The target was large ribosomal subunit protein bL9 from Candidatus Hakubella thermalkaliphila.

Target sequence: MKVILKEDVESLGMMGDVLEVKDGYALNFLIPKKLALSATRGNLKQAEVLKRIRLKGEAKRREDALEQARAVADLVLEMEARAGEEGKLFGSITAKDIAEEIARKVNIMVDKKHIRLESPIKQTGEHDVEINFYANVSATVKVRVRGEEAKKEKAEEKKEQ

Starting nanobody, numbered sequentially along the chain: QVQLVESGGGLVQAGGSLRLSCAASGRTFSDYSMAWFRQAPGKEREFVAAVARDGSTDYADSVKGRFTISRDNAKNTVFLQMNSLKPEDTAVYYCAASERSYIRYRERDYDYWGQGTQVTVSS

Folding the sequences together gives this model.
Amino acid sequence: MKVILKEDVESLGMMGDVLEVKDGYALNFLIPKKLALSATRGNLKQAEVLKRIRLKGEAKRREDALEQARAVADLVLEMEARAGEEGKLFGSITAKDIAEEIARKVNIMVDKKHIRLESPIKQTGEHDVEINFYANVSATVKVRVRGEEAKKEKAEEKKEQ
Amino acid sequence: QVQLVESGGGLVQAGGSLRLSCAASGRTFSDYSMAWFRQAPGKEREFVAAVARDGSTDYADSVKGRFTISRDNAKNTVFLQMNSLKPEDTAVYYCAASERSYIRYRERDYDYWGQGTQVTVSS
């Protein structure tokens, strides 16, 4: 039977889509759970309204993502960490750590799952990190990792802090 | 979210040993990097040792070779083995936890603190 989705349903479709599904799936799951309506002539008019709401919501999410991308564009994250000889960190910098540092520095909440980091950062130096905010909306953040020095030596370099 | 309780402090002769323990409760202990700090009277709180979530360790220069930090994630406990103690090691020792996956020196980078345990090393 034909149904109209009232919200996004993973692996099936998006809000406002008109789909052919098995009668049992529609009548015993989708409609009782308020995930869909039957595709009656009156409900097909409602499908167009739901589709407009979805497209407006998608446009808003894309606009918000563009603002976030601009806010972190050309951002350089200065991060201090304990490092041994050869610049190897004690521990590692993860996507979670980067997200939290962005929040501290520019007060923007970035979901760690959107940060493209193939492996945790284990070395000092500069690392380019891509953040995918939305489809085709991304920015690259430069993560500059400095070795943290002893308090005595850090006092000599304090103006760089 | 996490509570830290130190134990094992006390009075010891110079050259002696103590083992400090820090029991963690609340959230999953393995999510934290753990550190020991100390504060002598009239001084700022200073870094002693830390162990990152992956087990990597680092030490202040003043304690390298004498102190050993370790963690037991099954028991939610971090330890500080202090050997060859000197009068200069006399301080209140604090356990600290950070959600960062890497080690930091600074006290303000640690989110959770214990109440401290006194260590006194006599001449």

Every structure and binding effect described here was predicted by computation rather than measured.

## Mutant 1

R100F/Y102N, in the binder's CDR3, was predicted to be very harmful. R100 had lain near a like charge, target R104, while Y102 had packed against target M79, A81, S92, I93 and D97. The mutant had no reliable pose. A small polar asparagine would cover that partly hydrophobic patch poorly, although either swap could have been responsible.

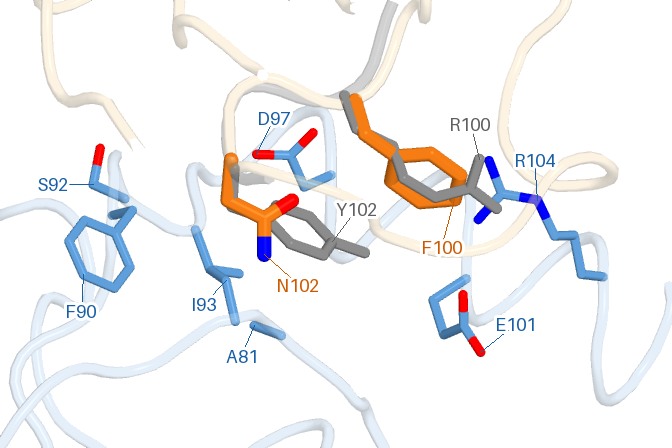
R100F/Y102N overlaid on the earlier pose near target I93, D97 and R104, with old side chains gray, new ones orange and target residues blue. Each close-up shows one of several predicted models, with close polar atoms joined by dashes; the discussion ignores those that don't recur across predictions.

## Mutant 2

E99D, also in CDR3, was predicted to be harmless, with no real gain. The shorter side chain kept its negative charge close to target E100, presumably preserving the repulsion. The starting design remained the current lead.

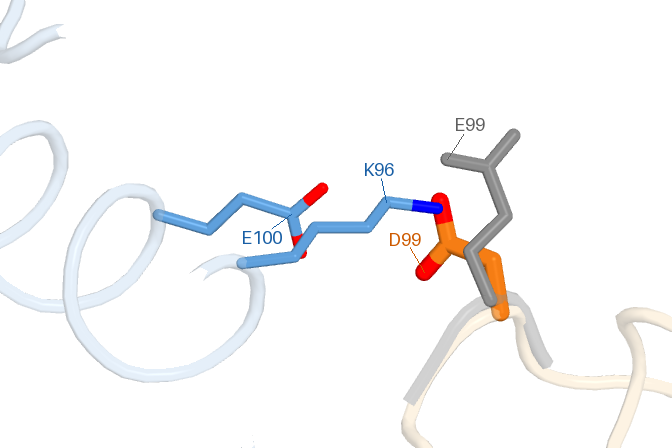
E99D beside target K96 and E100.

## Mutant 3

The CDR3 swap Y105R was predicted to be very helpful and became the current lead. Tyrosine had packed against target R82, E148, E149 and A150. Arginine retained the packing on R82 and a backbone hydrogen bond to E148, but brought its charge near R82. Elsewhere, binder R53 no longer crowded target K96. A positive charge may suit this glutamate-rich region, but these contacts did not explain so large a gain.

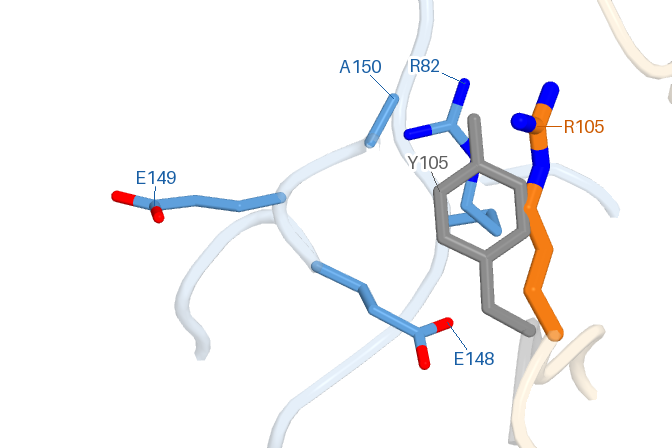
Y105R with target R82, E148, E149 and A150.

## Mutant 4

D58S/R104A, spanning CDR2 and CDR3, was predicted to be helpful and was carried forward as the current lead. S58 replaced the aspartate's salt bridge to target R82 with a hydrogen bond and still packed on target F90. A104 gave up salt bridges to target E80 and E148, making only glancing contact.

Neighbouring binder residues appeared to compensate. Framework F47 and the Y59 backbone engaged target R82, and R100 paired with target E101. Although R106 lost a salt bridge to E148, R105 shed its repulsion with R82 and now bridged to E80, perhaps using room vacated at position 104. This mutant alone could not apportion the credit.

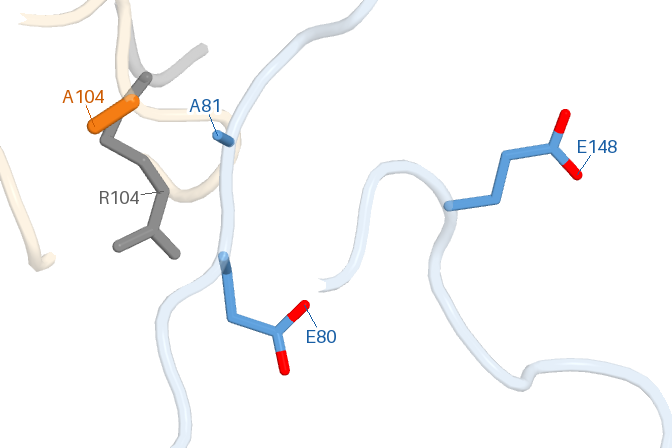
R104A with target E80, A81 and E148.

## Mutant 5

For A52I/I103L, in CDR2 and CDR3, the predicted effect was very harmful. Position 52 still only grazed target F90 and G91, and L103 kept the isoleucine's packing and backbone hydrogen bonds with target R82 and F90. Binder E99 gained a salt bridge to target K96, but F47 and Y59 lost R82, and S58 lost F90. Added bulk or altered branching may have displaced that flank.

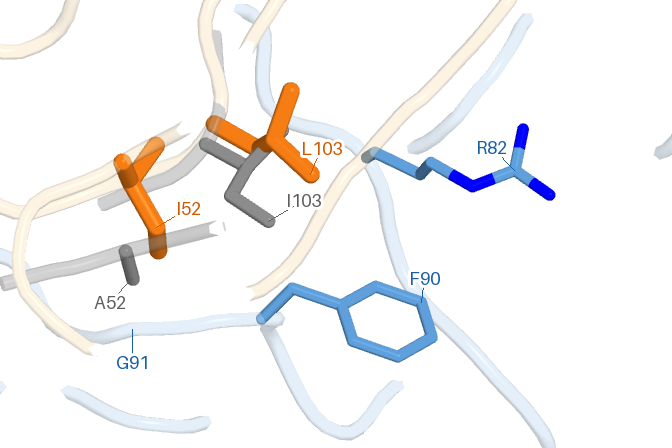
A52I/I103L with target R82, F90 and G91.

## Mutant 6

Removing two CDR3 side chains with I103G/R105G was predicted to be very harmful. G103 kept its backbone bonds to target R82 and F90 but no longer packed on them. R105 had paired with target E80, packed along E80–R82, E148 and E149, and hydrogen-bonded to the target's main chain; glycine retained only a backbone bond to E148. Backbone pairing alone seemed insufficient, and glycines may also have loosened the loop.

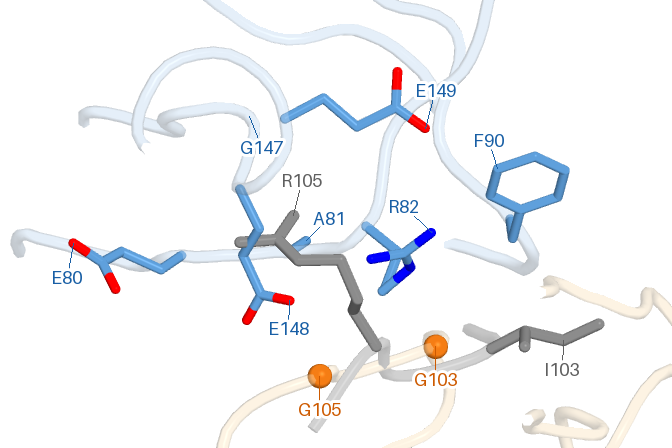
I103G/R105G with target E80, R82, F90 and E148.

## Mutant 7

R100P/Y110F, both in CDR3, was predicted to be very harmful. Binder R100 had formed a salt bridge with target E101, whereas Y110 had no stable target contact. No convincing pose remained. Proline removes the charge and constrains the backbone, making it a plausible but unproven cause.

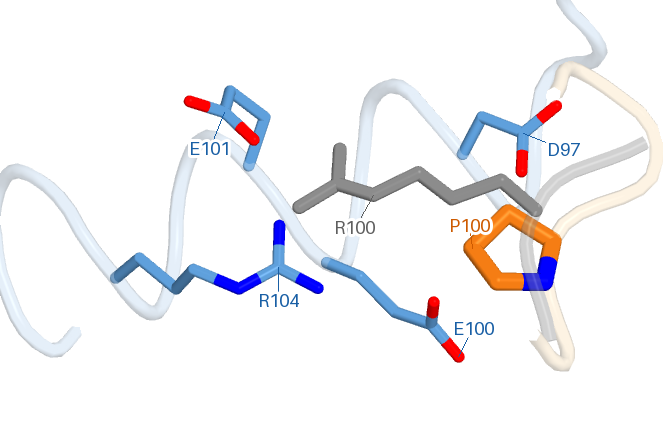
R100P overlaid on the earlier pose near target D97, E101 and R104.

## Mutant 8

Restoring the CDR2 aspartate with S58D was predicted to be very harmful. The salt bridge to target R82 returned, but binder F47 and Y59 lost their contacts with R82, R105 again faced its charge, and R100 parted from target E101. This single swap showed that the serine mattered to the current lead, probably by allowing an arrangement around R82 worth more than one ion pair.

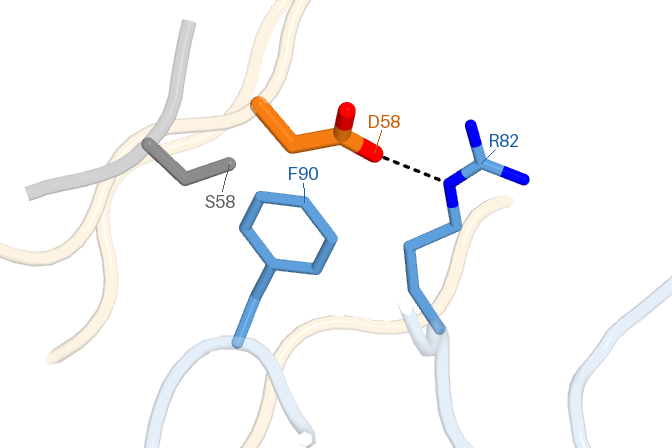
S58D with target R82 and F90.

## Mutant 9

The prediction for R100L/R105I, in CDR3, was very harmful. L100 packed on target D97 instead of pairing with E101. I105 still lay against target E80–R82, but lost the salt bridge, the hydrogen bonds and the reach to E148 and E149. Binder Y102 also slipped off target M79. Hydrocarbon side chains were apparently poor substitutes at these acidic sites, though their effects were not separated.

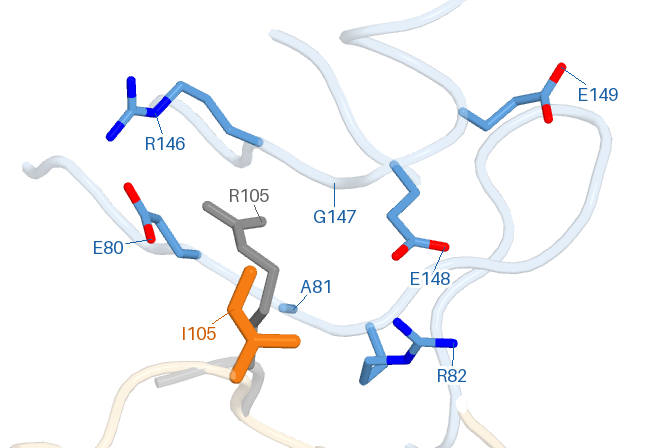
R105I with target E80, A81, R82 and E148.

## Mutant 10

On its own, the CDR3 swap I103M was predicted to be very harmful. Isoleucine had packed on target R82 and F90 while pairing with their backbones; methionine yielded no dependable pose. Hydrophobicity was seemingly not enough, perhaps because a β-branched residue better supports an extended backbone.

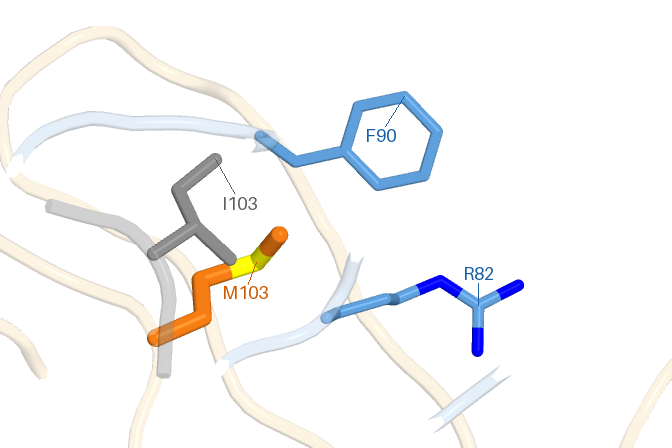
I103M with target R82 and F90.

## Mutant 11

S56G/R105Y, in CDR2 and CDR3, was predicted to be very harmful. Glycine abandoned the serine's packing on target F90. Y105 hydrogen-bonded to target E80 and kept much of the arginine's packing, but lacked its salt bridge and its bonds to the target backbone. Binder R106 paired with E80 instead, apparently without offsetting the combined losses.

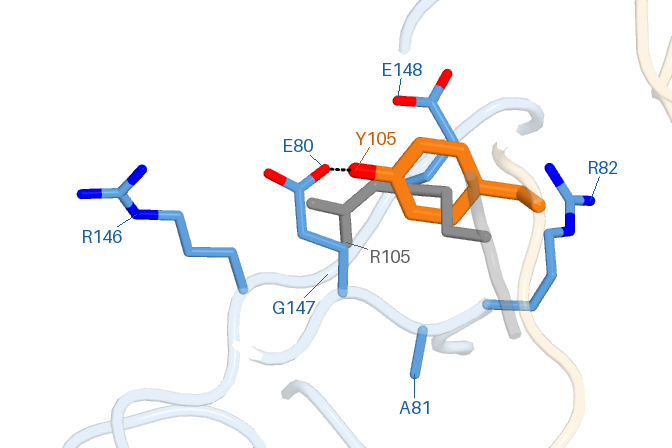
R105Y with target E80, R82 and E148, the old binder overlaid on the new pose.

## Mutant 12

The double reversion S58D/R105Y was predicted to be harmful. D58 again bridged to target R82, while Y105 traded the arginine's polar network for a hydrogen bond to target E80, which binder R106 also engaged. The penalty was smaller than for S58D alone, so the two positions seemed coupled, possibly because tyrosine avoided the repulsion that R105 met from R82 when D58 was present.

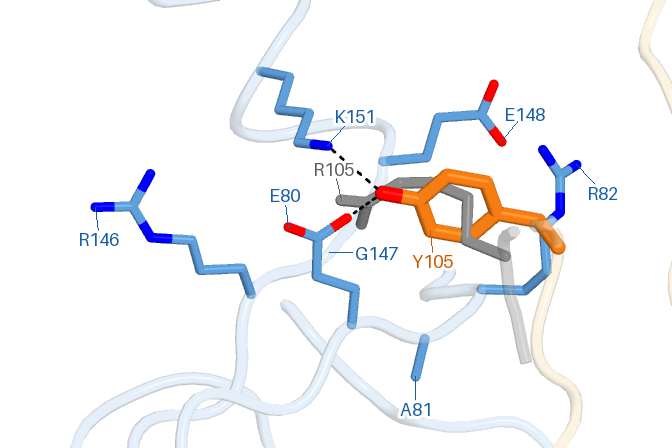
R105Y with target E80, R82, R146 and E148.

## Mutant 13

In CDR3, S101T/Y102R was predicted to be very harmful. Both original residues had paired with the backbone of target S92, and Y102 had covered the patch around target M79 and I93. The mutant could not be placed reliably. A charged side chain may suit that patch poorly, but the threonine could also have contributed.

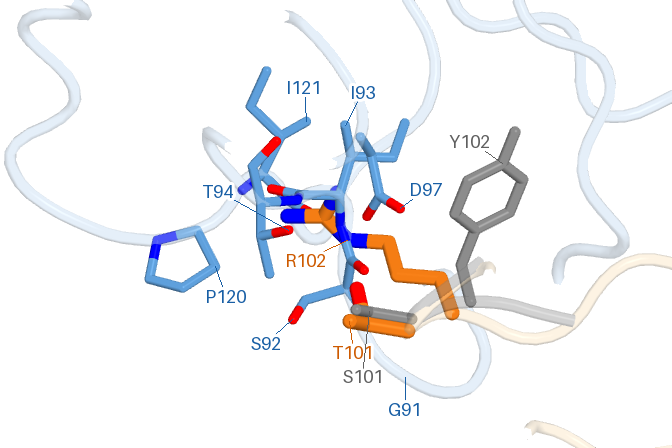
S101T/Y102R overlaid on the earlier pose near target S92, I93 and D97.

## Mutant 14

S58M, in CDR2, was predicted to be very harmful and left no credible pose. Methionine could not reproduce the serine's hydrogen bond to target R82 and needed more room beside target F90. Together with the aspartate result, this suggested a preference for a small, neutral, polar residue.

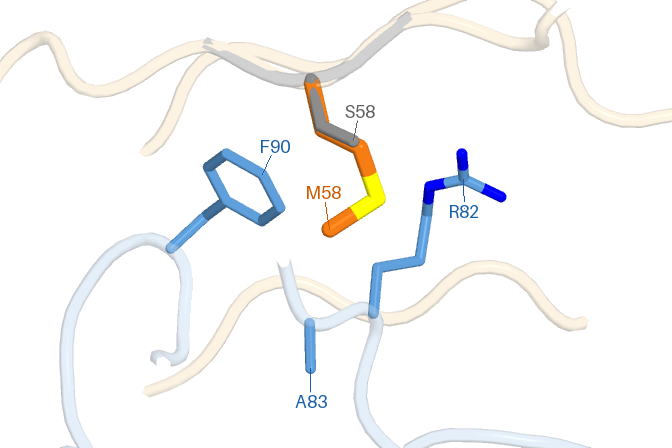
S58M overlaid on the earlier pose near target R82 and F90.

## Mutant 15

Shrinking a CDR3 side chain with I103S was predicted to be very harmful, and the pose became uncertain. Serine offers little of the nonpolar surface that isoleucine had laid against target R82 and F90. Since methionine had also fared badly, both shape and hydrophobicity probably mattered.

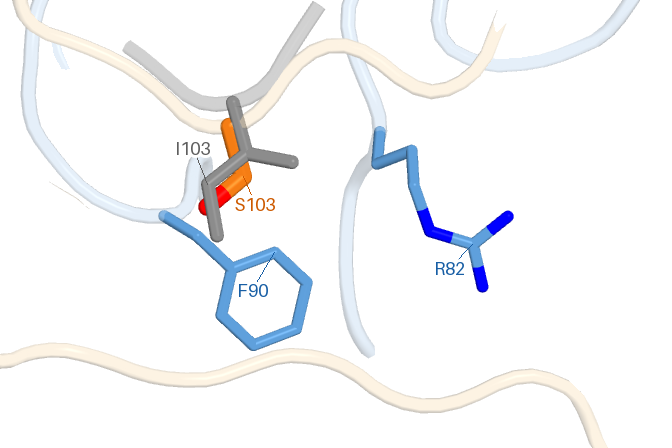
I103S overlaid on the earlier pose near target R82 and F90.

## Mutant 16

S101G, another single CDR3 swap, was predicted to be very harmful, giving no trustworthy pose. The serine had bonded to target S92 and D97 through its backbone, which glycine could also do, so the contacts did not explain the loss. Greater loop flexibility was one possibility.

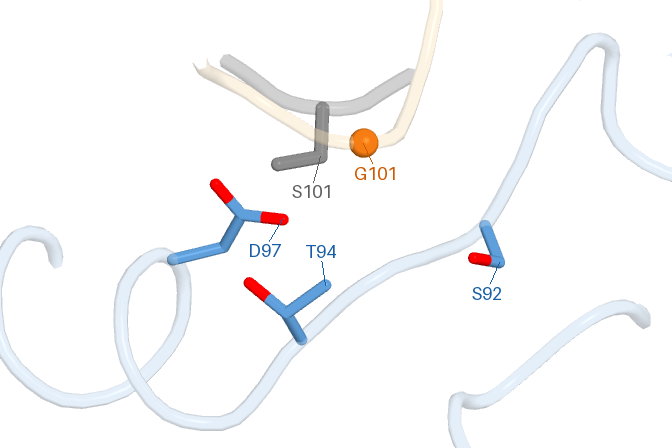
S101G with target S92, T94 and D97.

## Mutant 17

I103Y/R105K, in CDR3, was predicted to be very harmful, and no well-defined complex emerged. Tyrosine may have been too bulky against target R82 and F90. Lysine kept a charge suited to target E80 but offered fewer hydrogen-bond donors than arginine. Given the sensitivity of position 103, the lysine could not be judged separately.

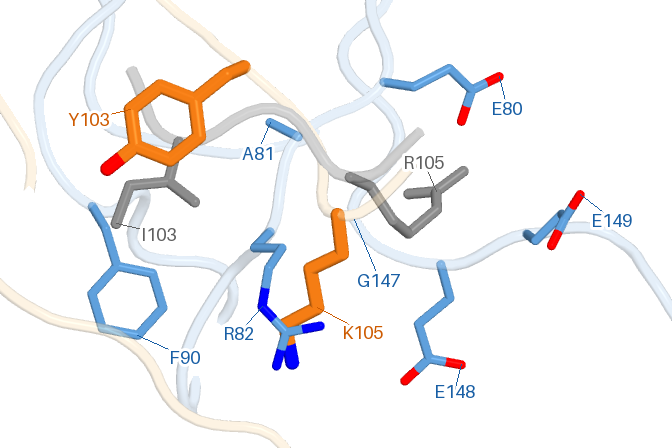
I103Y/R105K overlaid on the earlier pose near target E80, R82, F90 and E148.

## Mutant 18

The CDR3 pair R100D/S101N was predicted to be very harmful, with no reliable placement. Aspartate put a negative charge where arginine had paired with target E101, and asparagine enlarged the residue that had bonded to target S92 and D97. Repulsion or crowding could have been responsible.

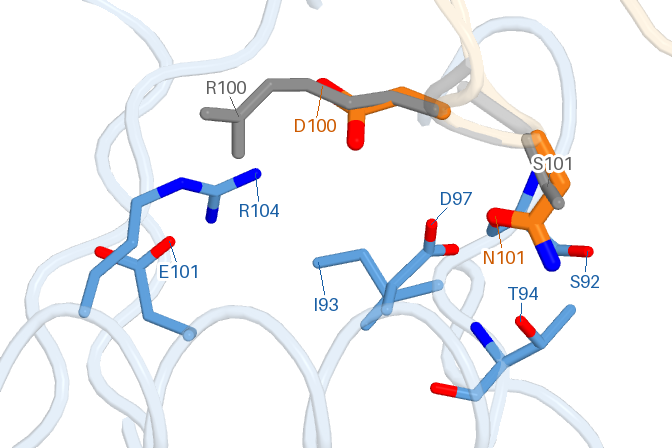
R100D/S101N overlaid on the earlier pose near target S92, D97 and E101.

## What the predictions favored

The best design was mutant 4, carrying D58S/R104A/Y105R. It was predicted to be a large improvement on the start, with a confidently modelled interface.

Final sequence: QVQLVESGGGLVQAGGSLRLSCAASGRTFSDYSMAWFRQAPGKEREFVAAVARDGSTSYADSVKGRFTISRDNAKNTVFLQMNSLKPEDTAVYYCAASERSYIARRERDYDYWGQGTQVTVSS

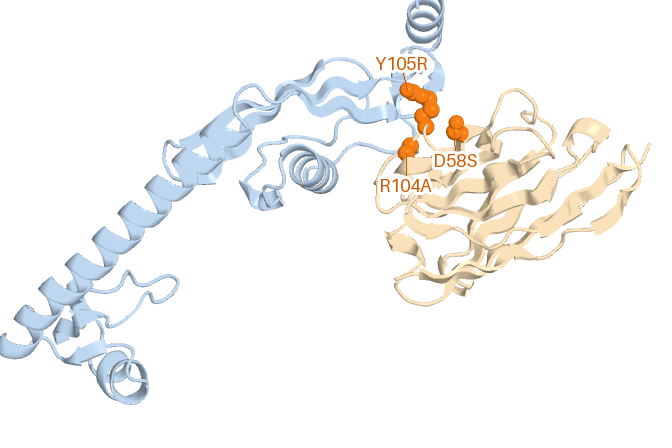
The final complex, with the target pale blue, the binder pale orange and side chains that differ from the start as orange spheres.

The predictions favored a CDR3 whose backbone paired with target E80, R82, F90 and S92. Along it, they favored serine at 101, an aromatic tyrosine at 102 over target M79 and I93, and isoleucine at 103 against R82 and F90. Arginines at 100 and 105 met target E101 and E80, with alanine at 104 apparently leaving room, although the evidence for 100, 102 and 104 came only from paired swaps. In CDR2, a small neutral serine at 58 suited target R82, accompanied by binder F47 and Y59, while S56 rested on target F90.

The predictions disfavored glycine in the CDR3 core, reshaping I103, stripping the charges from 100 and 105, and placing bulk or negative charge at 58, even where that charge made a salt bridge.